Editing a minibinder against a Cellvibrio helicase

The starting design is a 69-residue minibinder with three helices. Its first helix lies along the target and makes most of the contacts, while the other two add mainly nonpolar ones. The target is a helicase from Cellvibrio, possibly a single domain of it. All structures and binding outcomes here are computed, with no measurements behind them.

Target sequence: MRMFLSAAFFMSAIALSASLPSPAAANSLKPFTTDGCSLWIDGTPEQPHLWRHCCVAHDLAYWQGGTKADRQQADADILACVKQAQGPGMAQYMYANVRWGGSPYWMSSYRWGYGWNYLDGIWPRGYKLPTAEEQAQIAAQLPAAQALMARDIELYPASKDKEPTPAPAN

Starting binder: SEEYRRALLDELDDIERAFRELASSSSSSSSARSIARPPIAITGILRKIVRRDRGINPFALRAFIKRFL

Predicted structure:
């Protein structure tokens, strides 16, 4: 038989915990945005958005952030995507540049984890594994982010597999 | 602080690896080698700064990167 004093103490402890400023330490995920390839071209003059979708998918992963392994996978994915869309030369060039420019330790708008604040306390967020609360924020925003990505691809299609015509401008 | 410095050194190693990989790629080797040299040199300079500055912090590093990158 539980004592009423034990139940009152437990309720008081919960109430005290609920009154603490827990959101002051919580990070808030910004809405997903993308402008295609950051500081780079999205395609060729003939197919001006040829690999834009590779950058958009990469931005979606970068927005969420995560572990160092997660970033390595995202960078490997853009390498493979650009290799398929254009070729190994462009793919390797872009891969090297995202390895440099995408570090979560740079204060940039296109860094790994750019949907989060740069700092987690007094140090960079870095490759922090998202907490359960942070994962819930990602899950809540992911449908809107995926819809924005789909709209971007619709507005800026990589040219279909239509054979290159003689000259785009005649 | 020491964990931050180690993380920065690991990042610079990863960056250098990626550009050395670009430079040795057979798919576009002559242009790739020329493009890769400045980033490799810059990572070497940054590595020396990070190793020598026990008080390095994100704002000091940002100022250096913006000045030289």
């Amino acid at each position: 038989m539980r004592m009423f004093l034990s139940a009152a103490f437990f309720m008081s402890a919960i109430a005290l915990s609920a009154s603490l400023p827990s959101p002051a330490a919580a990070n808030s995920l910004k809405p997903f945005t993308t402008d295609g390839c950051s500081l780079w071209i999205d395609g060729t003059p003939e197919q001006p958005h040829l690999w834009r979708h590779c950058c958009v998918a990469h931005d979606l992963a970068y927005w969420q952030g995560g572990t160092k392994a997660d970033r390595q996978q995202a960078d490997a994915d853009i390498l493979a995507c650009v290799k398929q869309a254009q070729g190994p030369g462009m793919a390797q060039y872009m891969y090297a540049n995202v390895r440099w420019g995408g570090s979560p330790y740079w204060m940039s708008s296109y860094r790994w984890g750019y949907g989060w604040n740069y700092l987690d306390g007094i140090w960079p967020r870095g490759y922090k594994l998202p907490t359960a609360e942070e994962q819930a924020q990602i899950a809540a925003q992911l449908p809107a982010a995926q819809a924005l990505m789909a709209r971007d691809i619709e507005l800026y299609p990589a040219s279909k597999d239509k054979e290159p015509t003689p000259a785009p401008a005649n | 602080s020491e964990e931050y410095r180690r993380a920065l050194l690991d990042e610079l190693d990863d960056i250098e690896r990626a550009f050395r990989e670009l430079a040795s790629s057979s798919s576009s080797s002559s242009s790739a080698r020329s493009i890769a040299r400045p980033p490799i040199a810059i990572t070497g300079i940054l590595r020396k700064i990070v190793r020598r500055d026990r008080g390095i912090n994100p704002f000091a590093l940002r100022a250096f990167i913006k000045r030289f990158l």

On binder helix 1, Y4, A7 and L8 gather around target Y105, while E11 and D14 form salt bridges with target K68, R71 and R99. Binder I15, A18, F19 and L22 follow the target helix that carries Y93, A96 and W100. Binder helix 2 also reaches Y93 and W100, and helix 3 covers target W106 and M107. Each round edits the parent, meaning the best design so far.

True or false: relative to the parent, D10P+F59W would favor binding? False; it is predicted to disfavor binding. Binder W59 keeps the contact with target M107 and adds L119, while position 10 still only grazes target K68. Other contacts come and go, with binder P39 leaving target W100. Proline lacks the backbone NH that a helix uses for hydrogen bonding, so it may disturb helix 1, though this round cannot separate the edits.

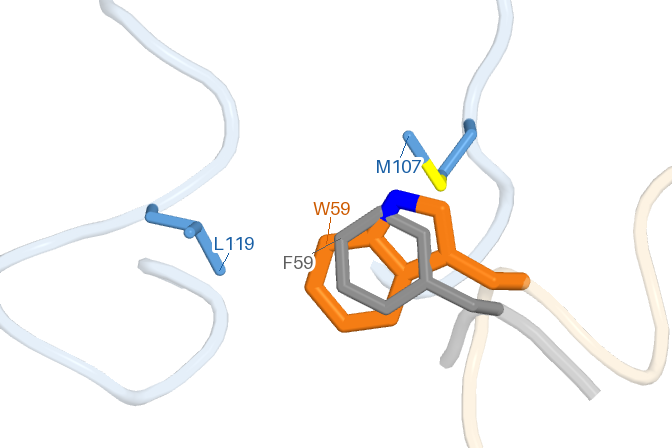
F59W beside target M107 and L119, with the old side chain gray, the new one orange and target residues blue. Throughout, dashed lines are the polar contacts of just the one model drawn; the text counts only contacts that most of the models share.

Should we expect A18I to boost binding? No, expect a steep decline. Binder A18 sits against target A96 and R99, whereas isoleucine touches only R99. Binder L8 gains target W106, but binder D14 loses its salt bridge to R99 and binder L22 loses A96. The branched side chain probably holds apart helices that alanine lets lie close.

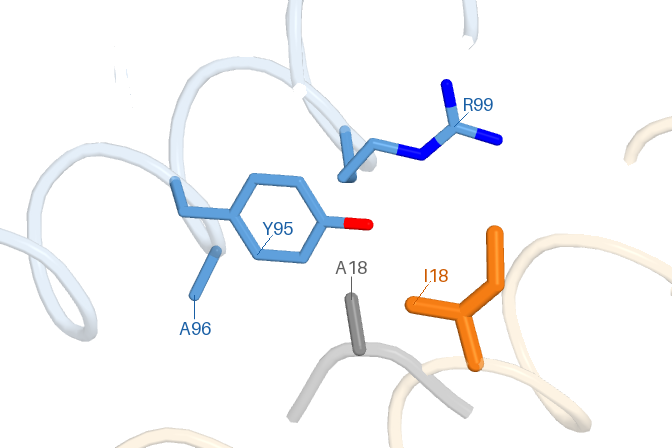
A18I with target Y95, A96 and R99.

Does A18E+R62I weaken or strengthen the association? It greatly weakens it in the prediction. In the parent, binder A18 meets target A96 and R99, and binder R62 meets target M107. The variant cannot be placed reliably, so there are no new contacts to read. Crowding at position 18 would fit the previous round, but R62I may contribute.

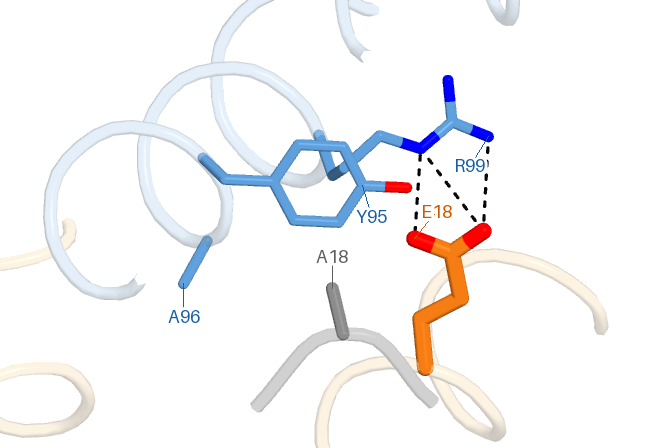
A18E with target Y95, A96 and R99.

Could you say whether Y4V+I15F is a favorable change? It is predicted to be highly unfavorable. Binder Y4 normally lies against target Y105, W123 and P124, and binder I15 against target W100. The variant has no trustworthy bound arrangement. Valine may supply too little surface, or phenylalanine too much bulk, but both are guesses.

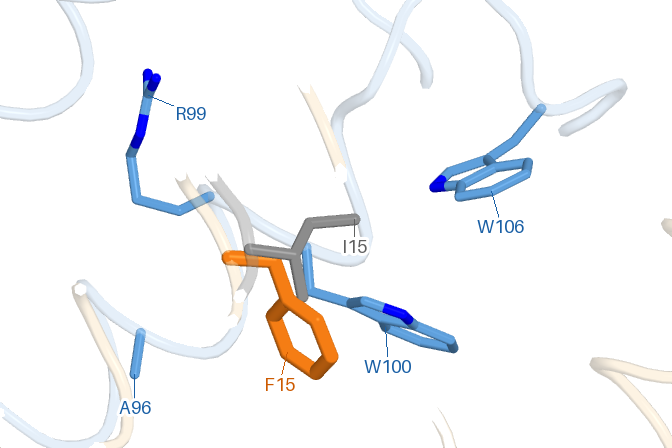
I15F with target A96, R99, W100 and W106.

True or false: Y4I+A7K would favor binding? False; predicted binding falls sharply, again without a dependable placement. The binder gives up the Y4 ring and puts a long, charged lysine where A7 touched target Y105. Both rounds that remove Y4 fare badly, suggesting that its ring suits this aromatic patch, although neither tests it alone.

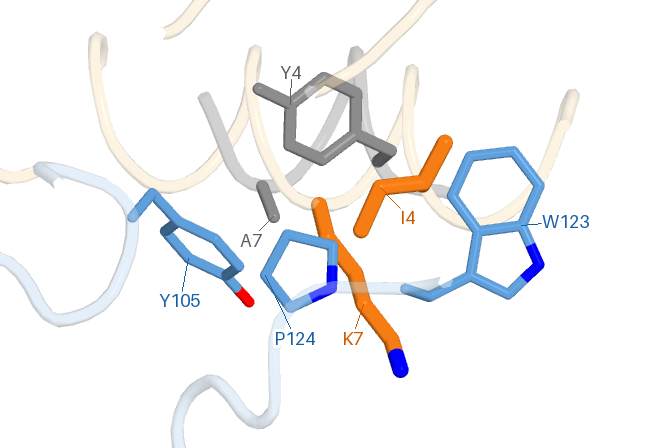
Y4I+A7K with target Y105, W123 and P124.

Should we expect a boost from D10E? No, expect about the same binding. Binder D10 hardly reaches target K68, and glutamate, one carbon longer, forms a salt bridge with it. The attraction may only just repay the cost of shedding water and fixing flexible side chains. The parent keeps D10.

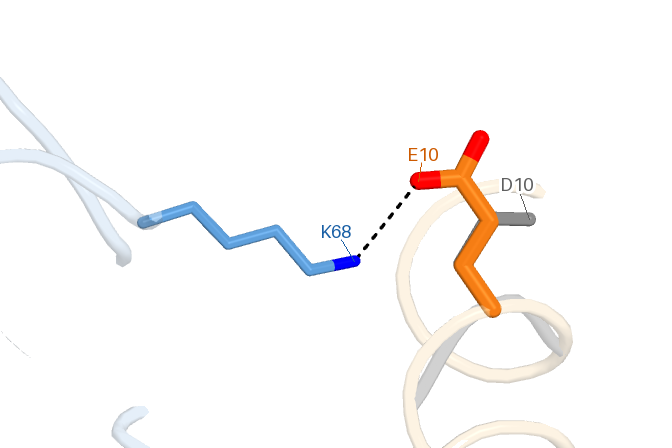
D10E with target K68.

Does F19Q+A32E weaken or strengthen the association? It weakens the modelled association greatly. Binder F19 rests on target A96, N97 and W100, while glutamine merely brushes A96. Binder position 32, previously without a lasting contact, now meets target Y93. Losing the ring's nonpolar cover is a plausible cause, though the added charge could also matter.

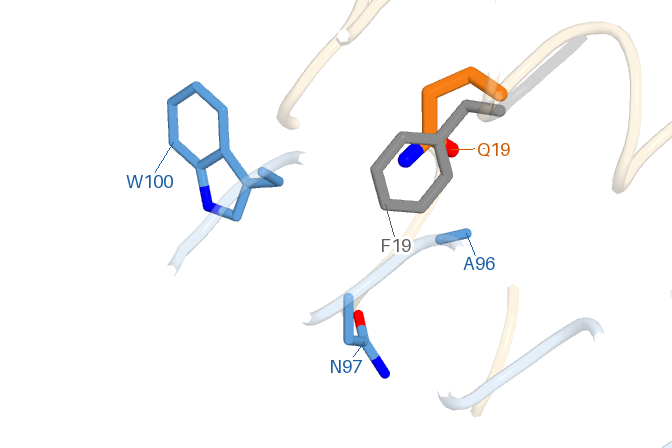
F19Q with target A96, N97 and W100.

Would you call P39M a favorable change? Yes, it is predicted to be favorable, and this variant becomes the parent. Methionine touches target W100, as proline did, but contacts appear elsewhere. Binder L46 joins in at W100, binder A32 reaches target Y93, and binder S28 hydrogen-bonds to the backbone of target G89. Replacing proline with a flexible, helix-friendly residue probably lets helix 2 settle along the target.

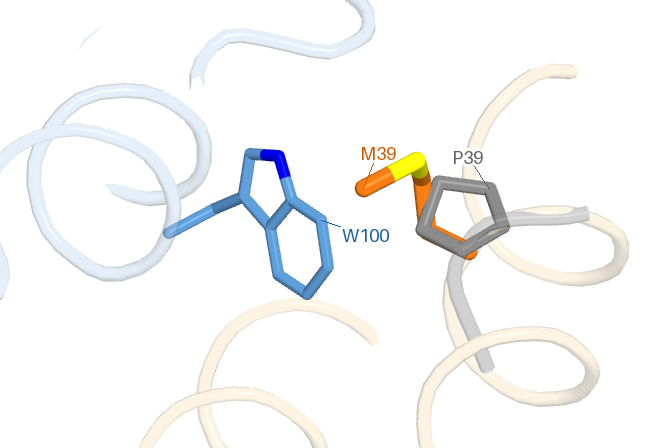
P39M with target W100, the old binder laid onto the new pose.

True or false: relative to this parent, A7M+N57Y would favor binding? False; it is computed to disfavor binding strongly. Binder M7 still touches target Y105, but Y57 loses the contact N57 had with target W123. The binder shifts, and its S1, P58 and F59 leave target W123, Y118 and M107, respectively. Either larger side chain could be displacing this end of the interface.

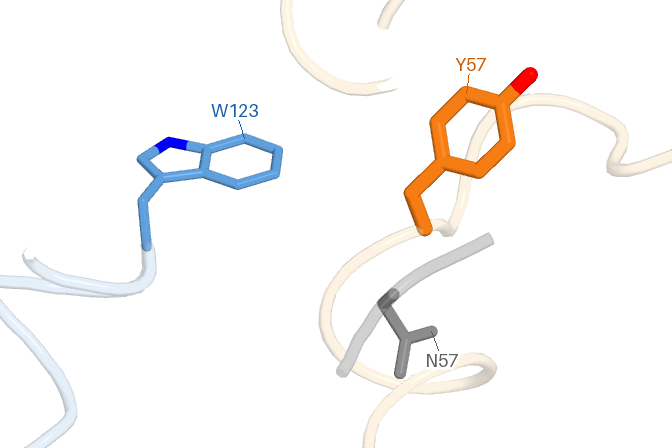
N57Y with target W123.

Should we expect S28L to boost binding? No, a decline is predicted. Leucine in this binder loop touches target G89 but has no hydroxyl to keep serine's hydrogen bond to its backbone. Binder A32 also leaves target Y93. A new hydrogen bond from binder S25 to target Q92 apparently does not compensate, suggesting that S28 helps position the loop.

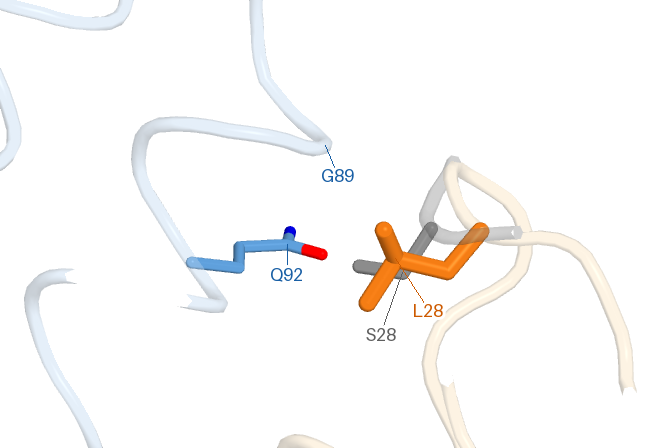
S28L with target G89 and Q92.

Does L61M weaken or strengthen the association? Neither, by the prediction, so L61 stays. In this parent the binder's leucine only skims target W106, and methionine makes fuller contact. Both are nonpolar and similar in size, which may be why they serve about equally well.

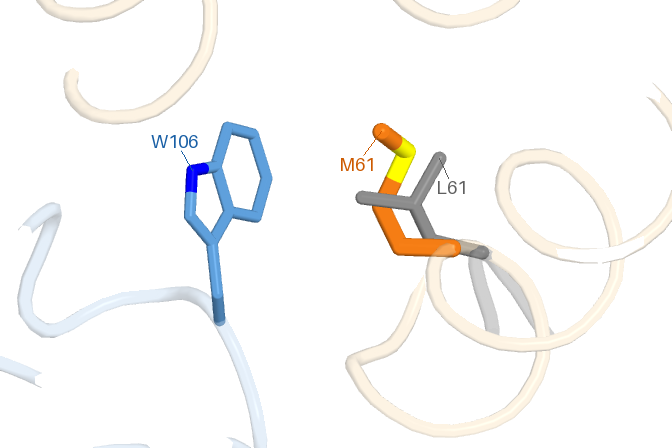
L61M with target W106.

Could you say whether S27A+I35V is favorable? It is predicted to be neutral, and the parent stands. The smaller binder side chains keep their partners, A27 on target P88 and V35 on target Y93. Binder S28 loses its hydrogen bond to target G89, and binder A32 leaves Y93. Those same losses accompanied S28L, so they cannot fully explain that decline.

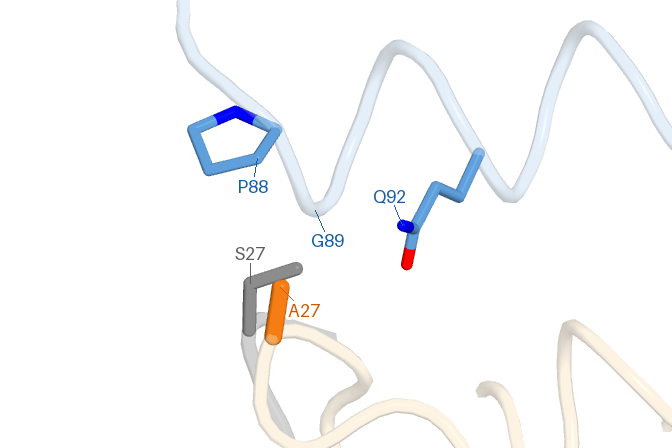
S27A with target P88, G89 and Q92.

True or false: L69M would favor binding? False; predicted binding is essentially unaffected, and the edit is dropped. Binder L69 has no persistent contact in this parent, while methionine reaches target W100 and G101. Contacts made by a potentially mobile chain end may be worth little.

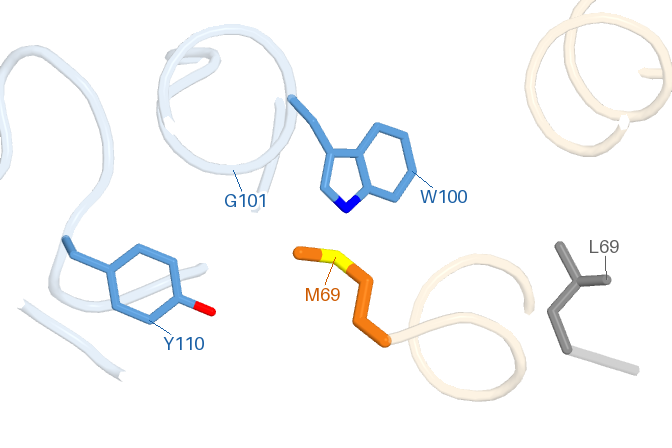
L69M with target W100, G101 and Y110, the old binder laid onto the new pose.

Should we expect A32M+R62F to boost binding? No, expect little change, and neither edit is kept in this round. Binder M32 retains alanine's contact with target Y93 and extends to target M90. Binder F62 lies against target M107, as arginine did. The added nonpolar surface may count for little, or the edits may offset each other.

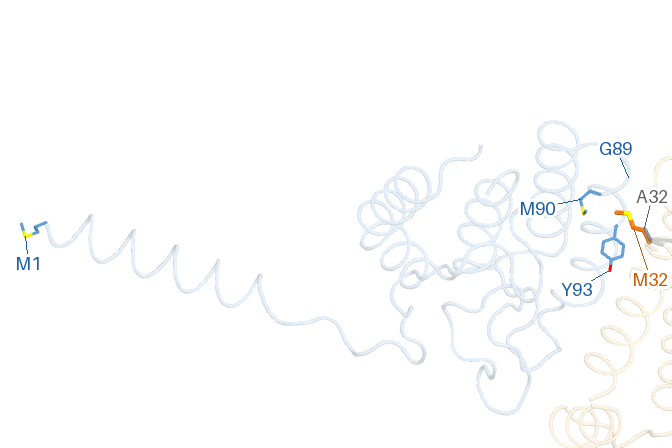
A32M with target M1, G89, M90 and Y93.

Does A32M+R62D weaken or strengthen the association? It strengthens the predicted association, and both edits enter the parent. Binder M32 again spans target M90 and Y93, and binder D62 still touches target M107. Only position 62 differs from the previous round, so with M32 present, aspartate does better than phenylalanine. The contacts do not say why, though negative charge might ease repulsion in this arginine-rich binder. What M32 contributes alone is unknown.

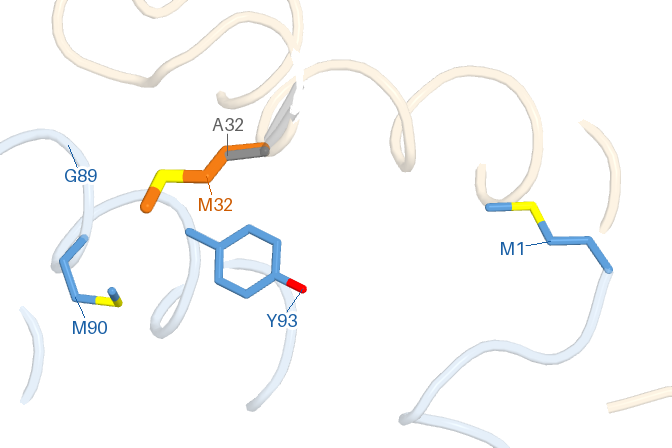
A32M beside target M1, G89, M90 and Y93.

Is S24A+I35F a favorable change? It is computed to be neutral and is not carried forward. Binder position 24 makes no regular contact either way. Binder F35 keeps target Y93 but loses isoleucine's contact with target M3, while binder S25 and S28 settle against target Q92 and G89. These gains and losses may roughly cancel.

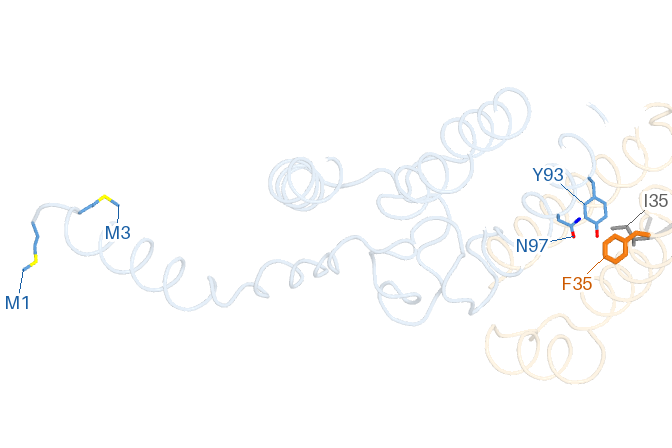
I35F with target M1, M3, Y93 and N97.

True or false: L61A would favor binding? False; it is predicted to disfavor binding, so leucine remains. In the current parent, binder L61 rests on target W106, and alanine loses that contact, although binder S25 gains target Q92. Since methionine was tolerated earlier, the position seems to need a nonpolar side chain long enough to reach the tryptophan.

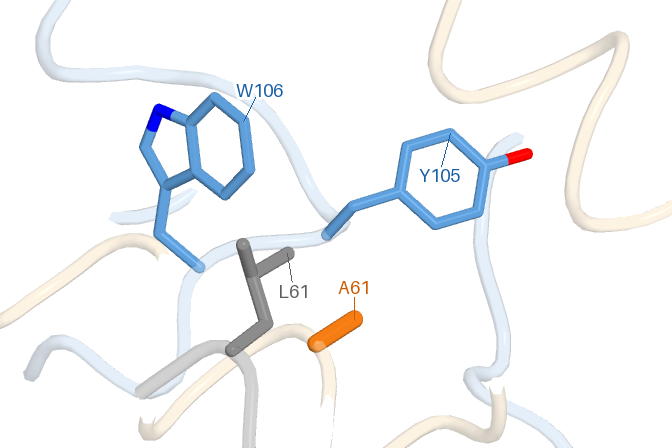
L61A with target Y105 and W106.

The best design overall carries A32M+P39M+R62D. It is predicted to bind far better than the start, and its interface is modelled with confidence.

Final binder: SEEYRRALLDELDDIERAFRELASSSSSSSSMRSIARPMIAITGILRKIVRRDRGINPFALDAFIKRFL

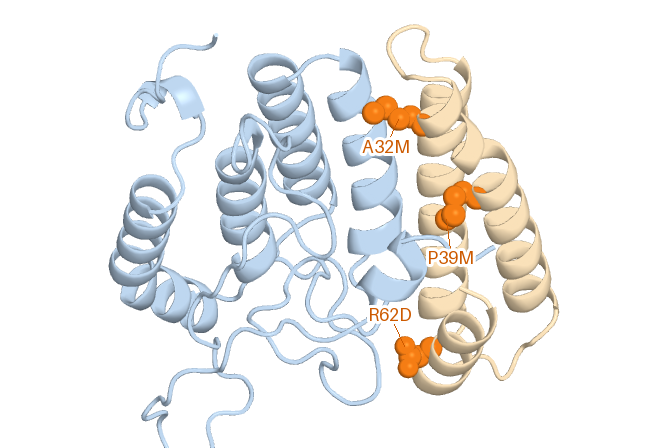
The final complex, with the target pale blue, the binder pale orange and side chains that differ from the start as orange spheres.

What, then, does this target want? On binder helix 1, the predictions favor a small residue at 18 and, on the evidence of paired edits, aromatic rings at 4 and 19. Acidic E11 and D14 meet the target's basic residues, and nonpolar L8 and L22 line the interface, though none of these was varied. Further along the binder, they favor serine over leucine at 28, methionine over proline at 39 beside target W100, and leucine or methionine at 61 against target W106. They also favor binder M32 paired with D62.

The predictions argue against bulk at binder position 18 and against shortening 61. Less certainly, they discourage proline in helix 1 and larger side chains at 7, 15 and 57. An extra contact, as at binder position 10 or 69, need not improve predicted binding. What they appear to reward is keeping helix 1 closely seated while helix 2 engages more of the target.